Nanobody substitutions against toxin HicA

Target, toxin HicA from Candidatus Paceibacterota (possibly a single domain of it): MTKRAKRVKKLSTSPENIRFEVLDAILLEHGFICRQPSSGSSHYIYYKKKKQITVPYKRPFIKEVYIKRVRELIEDEKK

Starting nanobody, numbered sequentially along the chain: DVQLQESGGGLVQAGGSLRLSCAASGSISSFNQLGWWRQAPGKEREFVARIINDGYITLADSVKGRFTISIDSAENTLALQMNRLKPEDTAVYYCFAYNGDDYWGQGTQVTVSS

This is the structural model for those sequences.
Amino acid sequence: MTKRAKRVKKLSTSPENIRFEVLDAILLEHGFICRQPSSGSSHYIYYKKKKQITVPYKRPFIKEVYIKRVRELIEDEKK
Amino acid sequence: DVQLQESGGGLVQAGGSLRLSCAASGSISSFNQLGWWRQAPGKEREFVARIINDGYITLADSVKGRFTISIDSAENTLALQMNRLKPEDTAVYYCFAYNGDDYWGQGTQVTVSS
């Protein structure tokens, strides 16, 4: 299993322990383009074609609801 | 309107190095995000590296430890240093910038021979 595949699998197996850096890399590697709103917002916006998700930055781990949404977006691409 | 122009591509042997540059017609410091993407024939565009205003850098797993992204404010360019190149790094490399709108360069070919 590649490092990329292991990282994506963590979205399912350890959703409560996903750092922003991990989630950001996953989205970028799946072809999403990251946008940050003007004025230094903590909200990162990722888009790809008609798909979009907003991820509020949080340390040490991103809130699990956003991890679930990212997982669903990536799984929909496989279908 | 912002224009991005890549340079530094070429043919290199596996294990070699190349340095790509992206020149912007406007100030490169005006962008929230700058990065590099690549596309090999018959494949989807693939993320390579990104830097945002605070200096936060993201690299694709396939290039970590081999590629370095940086901004040269004095030259008004974005750079990608590519070391220990592999044949699978062969692609057209595109500069990307975001300031509220997306901007893409025309691309520069990198070919890594085995």
């Amino acid at each position: 299993m590649t490092k990329r595949a292991k990282r994506v699998k963590k979205l399912s197996t350890s959703p409560e322990n996903i750092r922003f850096e991990v989630l950001d890399a996953i989205l970028l590697e799946h072809g999403f383009i990251c946008r940050q709103p003007s004025s230094g917002s903590s909200h990162y916006i990722y888009y790809k074609k008609k798909k979009q998700i907003t991820v509020p930055y949080k340390r040490p781990f991103i809130k699990e609801v956003y991890i679930k949404r990212v997982r669903e977006l990536i799984e929909d691409e496989k279908k | 309107d912002v224009q991005l122009q890549e340079s530094g591509g070429g043919l290199v042997q596996a294990g070699g190095s190349l340095r790509l540059s992206c020149a912007a017609s406007g100030s490169i410091s005006s962008f929230n995000q700058l990065g590099w993407w690549r596309q090999a024939p018959g494949k989807e565009r693939e993320f390579v590296a990104r830097i945002i205003n605070d200096g936060y850098i993201t690299l694709a797993d396939s290039v970590k430890g081999r590629f370095t992204i940086s901004i040269d404010s004095a030259e008004n360019t974005l750079a990608l240093q590519m070391n220990r190149l592999k044949p699978e790094d062969t692609a057209v490399y595109y500069c990307f910038a975001y300031n509220g709108d997306d901007y893409w360069g025309q691309g520069t070919q990198v070919t890594v021979s085995s």

All structures and binding effects described here were computed, and however plausible they seem, none was measured.

1. Q33W in CDR1 and F96S in CDR3 were together predicted to destabilize the complex. In the starting design, Q33 hydrogen-bonded to the backbone of target C34, and F96 rested against target I33. The mutant could not be placed reliably on the target, so its contacts were unknown. The starting design remained the incumbent.

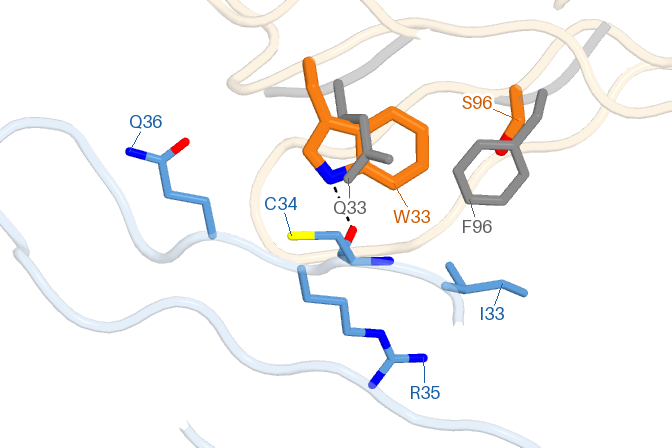
Q33W and F96S near target I33, C34, R35 and Q36, with old side chains in gray, new ones in orange and target residues in blue. The close-ups each come from a single predicted structure, whose polar contacts are dashed; the text goes by what most predictions agree on, which may be fewer bonds.

2. I52M, in CDR2, was predicted to stabilize the complex greatly, and this mutant became the incumbent. Isoleucine had only grazed target Q36 and Y44, whereas methionine settled against Q36, perhaps because its unbranched, flexible chain reached farther. Binder Y98 also gained contact with Q36 and a hydrogen bond to its backbone, while binder T58 lost its hydrogen bond to target D24 and its contact with A25.

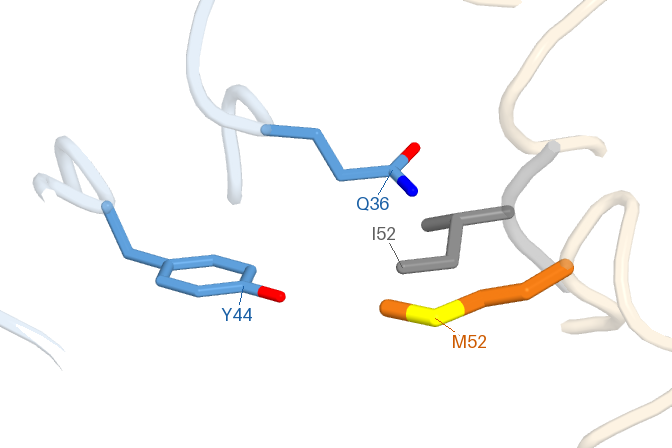
I52M beside target Q36 and Y44.

3. Pairing N32A in CDR1 with Y98F in CDR3 destabilized the predicted complex. A32 made fuller contact with target Q36 than asparagine had. F98 stayed against target R35 but, lacking the hydroxyl, no longer hydrogen-bonded to the Q36 backbone or lay against that residue. This loss may have outweighed the gain, though the two substitutions were not separated.

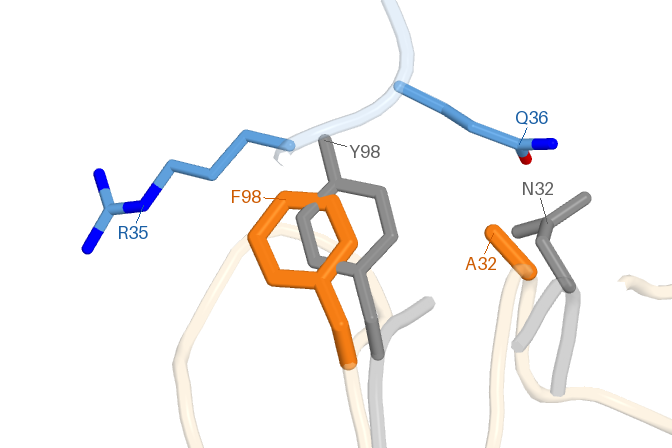
N32A and Y98F with target R35 and Q36.

4. For Q33D with Y98R, the prediction was a strongly destabilized complex. The incumbent's Q33 and Y98 bonded to the target backbone at C34 and Q36, respectively, but no dependable arrangement emerged for the mutant. Aspartate may have lacked the reach and hydrogen-bond donor of glutamine, and arginine may have been repelled by target R35.

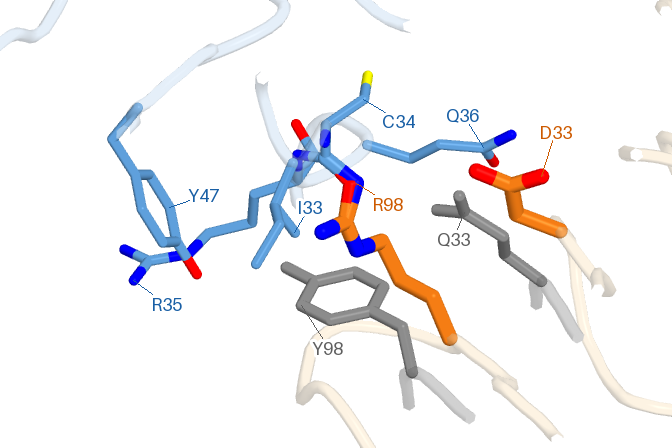
Q33D and Y98R among target I33, C34, R35, Q36 and Y47.

5. Q33Y, combined with N53K in CDR2, was predicted to destabilize the complex severely. Y33 lay against target C34 and hydrogen-bonded to the backbone of both C34 and R35, and binder T58 regained its bond to target D24. However, K53 gave up asparagine's light touch on target Q36, and binder M52 also came away from that residue. The added contacts apparently did not compensate.

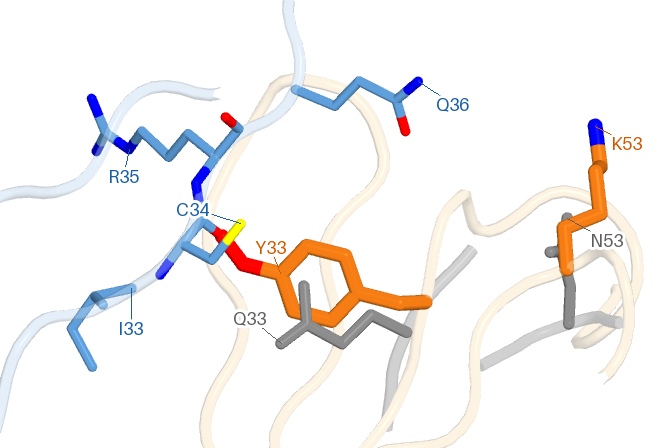
Q33Y and N53K near target I33, C34, R35 and Q36.

6. The single substitution N32D was predicted to destabilize the complex. Aspartate brushed target Q36 just as asparagine had, but binder Y98 lost its packing and backbone hydrogen bond there. The new negative charge may therefore have acted indirectly, by shifting the neighboring loops.

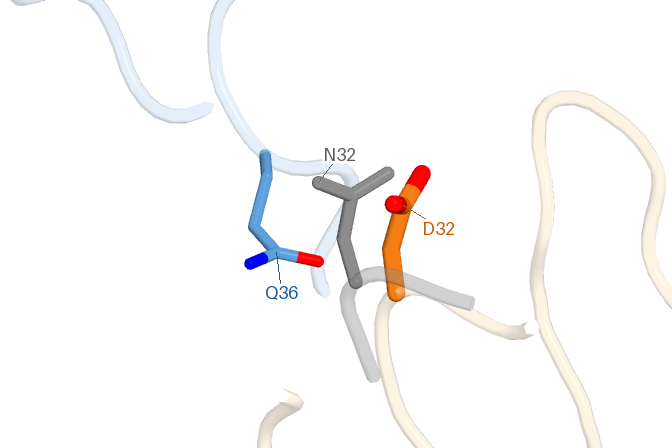
N32D next to target Q36.

7. A large predicted destabilization followed from Y98N and D102Q, both in CDR3. N98 bonded to the backbone of target C34 but abandoned the tyrosine's contacts with R35 and Q36. Neutral Q102 kept a hydrogen bond to target Y47 and leaned on it, while the salt bridge to R35 disappeared. Leaving R35 with neither a ring nor an acidic partner was a plausible cause.

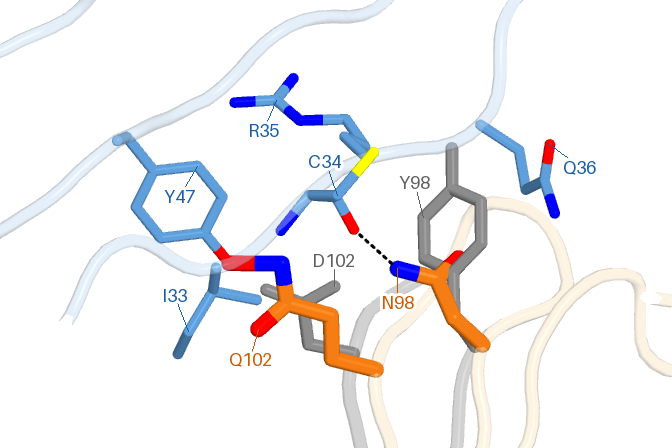
Y98N and D102Q with target I33, C34, R35, Q36 and Y47.

8. Q33Y on its own was predicted to destabilize the complex greatly. Tyrosine kept the backbone hydrogen bond to target C34 and added packing there, yet binder M52 again lost target Q36. The bond from binder D102 to target Y47 also went, as did a salt bridge from binder E44 to target K49. The bulky ring probably disturbed the surrounding fit, and it could have accounted for mutant 5 without N53K.

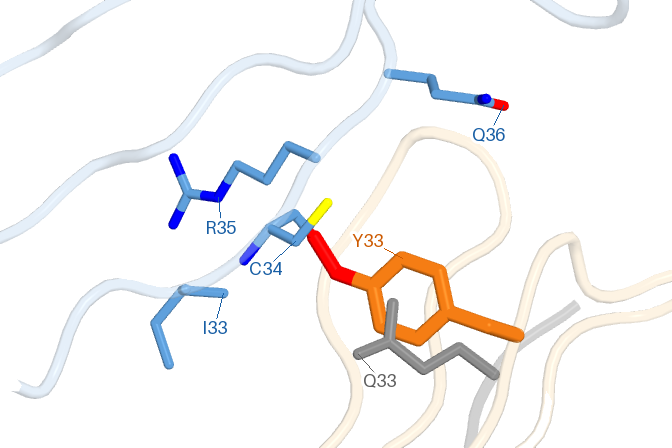
Q33Y beside target I33, C34, R35 and Q36.

9. With T58P in CDR2 and Y98D, the modelled complex was destabilized. Proline lost threonine's contact with target L28 and only skimmed D24. D98 retained contact with target R35 and the bond to the Q36 backbone, but binder D102 lost its salt bridge to R35, and binder M52 moved from Q36 to target Y44. Either proline's rigidity or the loss of the aromatic ring could have been responsible.

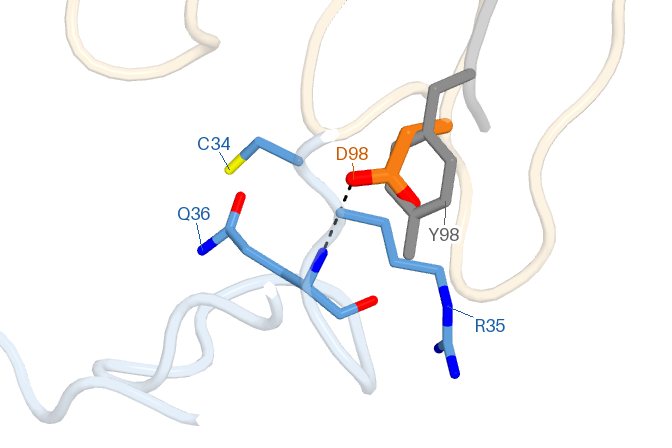
Y98D near target C34, R35 and Q36.

10. Y98W and D102E were jointly predicted to stabilize the complex, and both joined M52 in the new incumbent. W98 covered target R35 and Q36 without the tyrosine's backbone hydrogen bond. E102 lost the salt bridge to R35, but kept the bond to target Y47 and lay against I33 and Y47. Binder T58 also recovered its bond to target D24. A broader ring and a longer acid seemed to repay the lost polar contacts, although neither could be credited alone.

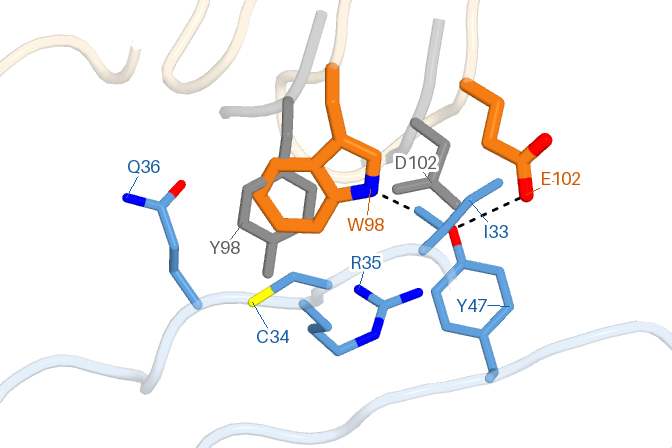
Y98W and D102E among target I33, C34, R35, Q36 and Y47.

11. The CDR3 pair F96M and E102Y strongly destabilized the predicted complex. Methionine did not maintain the phenylalanine's hydrophobic contact with target I33. Y102 still touched I33, but exchanged glutamate's contacts with target Y47 for a bond to the C34 backbone. Hydrogen bonding from binder Q33 to target Q36 and a salt bridge from binder E44 to target K48 also vanished, suggesting a wider loosening along the target's strands.

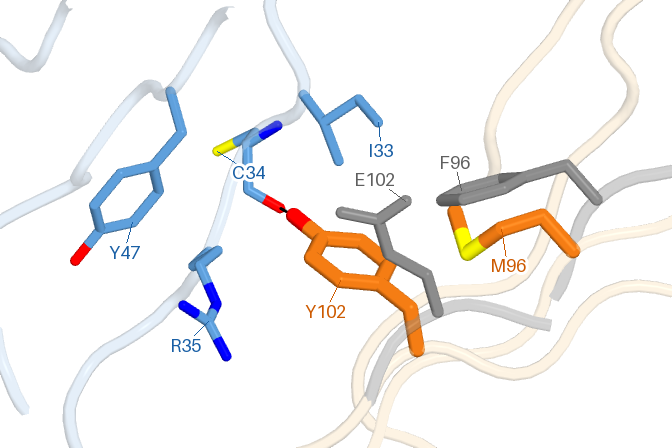
F96M and E102Y with target I33, C34, R35 and Y47.

12. L34V in CDR1 and Y56F in CDR2 were predicted to stabilize the complex, making this mutant the incumbent. Neither leucine nor valine at binder position 34 made lasting contact with the target. F56 lay against both F20 and E21 on a target helix, where tyrosine had engaged only E21, and the less polar ring may have suited F20 better. Binder N53 gained a hydrogen bond to target Q36, and binder D61 reached target K3. An indirect contribution from V34 remained possible.

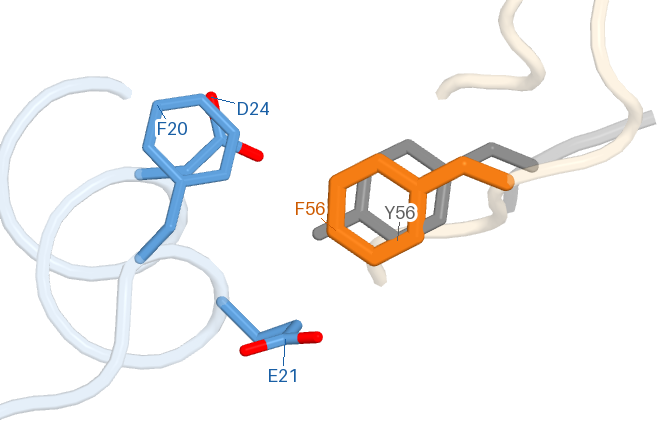
Y56F beside target F20, E21 and D24.

13. Introducing S29L in CDR1 and N99K in CDR3 was predicted to destabilize the complex. Neither position engaged the target consistently, before or after. Binder Q33 lost its hold on target Q36, while binder N32 and W98 gained contact with it. These mixed changes did not clearly explain the result.

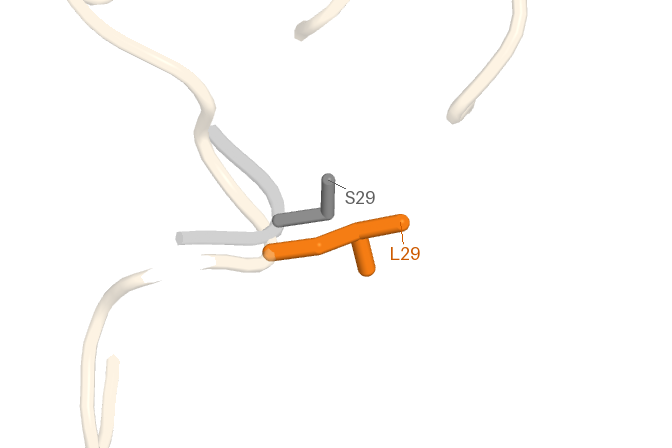
S29L, with no target residue near enough to be drawn.

14. F56V together with F96G was predicted to destabilize the complex sharply. The incumbent's F56 had covered target F20 and E21, and its F96 had covered target I33. The mutant had no trustworthy binding geometry, plausibly because removing both rings stripped hydrophobic surface from separate parts of the interface.

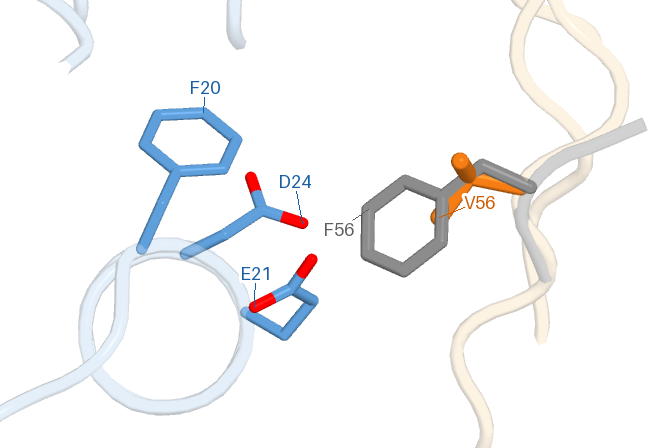
F56V near target F20, E21 and D24.

15. N32K and F56W left the predicted stability essentially unchanged, and the incumbent was kept. Lysine, like asparagine, hardly reached target Q36. W56 kept the contacts with target F20 and E21 and extended to D24, while binder T58 lost its hydrogen bond to D24 and binder E44 regained its salt bridge to target K49. The gains and losses may have cancelled.

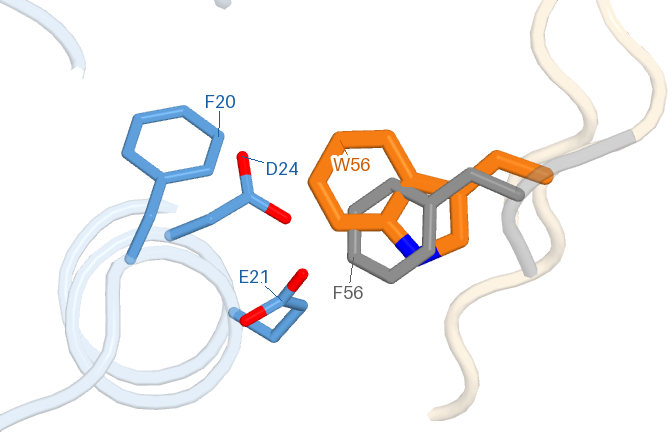
F56W with target F20, E21 and D24.

16. For the CDR2 substitutions N53R and T58S, the prediction was a greatly destabilized complex. N53 had hydrogen-bonded to target Q36, and T58 had bonded to target D24 while nestling against A25 and L28. The mutant's placement was too uncertain to assign contacts. Arginine may have been too long for its site, and serine lacked the methyl group with which threonine could meet the helix.

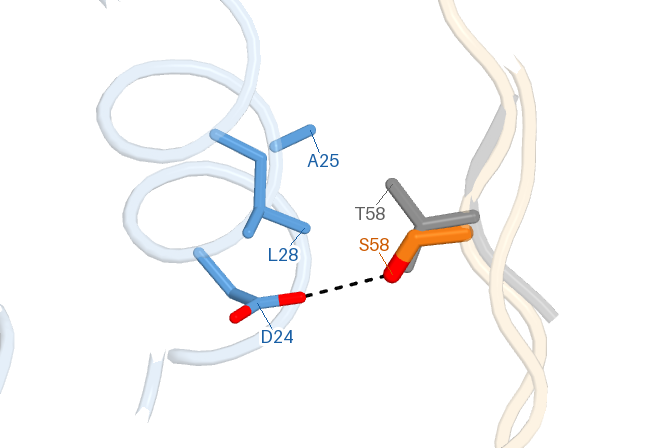
T58S beside target D24, A25 and L28.

17. N53D was predicted neither to stabilize nor to destabilize the complex appreciably, and it was not carried forward. Aspartate, similar in size to asparagine, preserved the hydrogen bond to target Q36, which suggested that a negative charge was tolerated there.

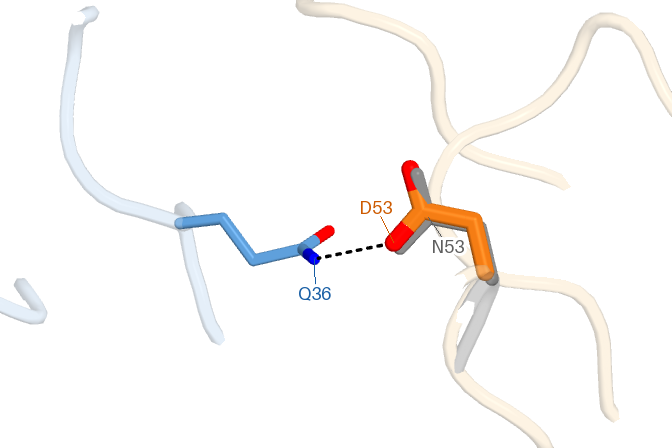
N53D next to target Q36.

The best design overall was mutant 12, carrying L34V, I52M, Y56F, Y98W and D102E. Its interface was modelled with confidence, and its complex was predicted to be far more stable than the starting one.

Final nanobody: DVQLQESGGGLVQAGGSLRLSCAASGSISSFNQVGWWRQAPGKEREFVARIMNDGFITLADSVKGRFTISIDSAENTLALQMNRLKPEDTAVYYCFAWNGDEYWGQGTQVTVSS

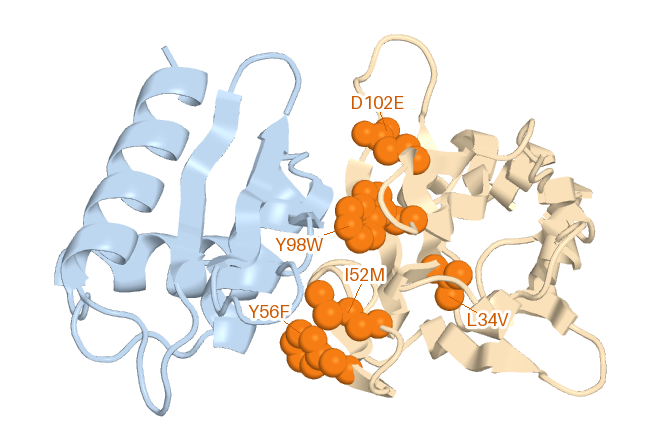
The whole final complex, with the target in pale blue, the binder in pale orange and side chains that differ from the start as orange spheres.

Along the target stretch from I33 to Q36 and at nearby Y47, the predictions favored a binder with glutamine at 33 to bond to the backbone, flexible methionine at 52 and a short hydrogen-bonding residue at 53. In CDR3 they favored phenylalanine at 96 and the pairing of tryptophan at 98 with glutamate at 102. On the target's helical surface, they favored an aromatic ring at binder position 56 against F20 and E21, and threonine at 58 against D24, A25 and L28. Binder R50 and D61 formed salt bridges with target D24 and R7, respectively, and framework F47 covered target L28 and E29, though these positions were never varied.

The predictions disfavored tyrosine at binder position 33 and aspartate at 32, each tested alone. On the weaker evidence of paired substitutions, they also disfavored removing the rings at 56, 96 or 98 and replacing T58. Extra local contacts were no guarantee of predicted stability when the surrounding fit was disturbed.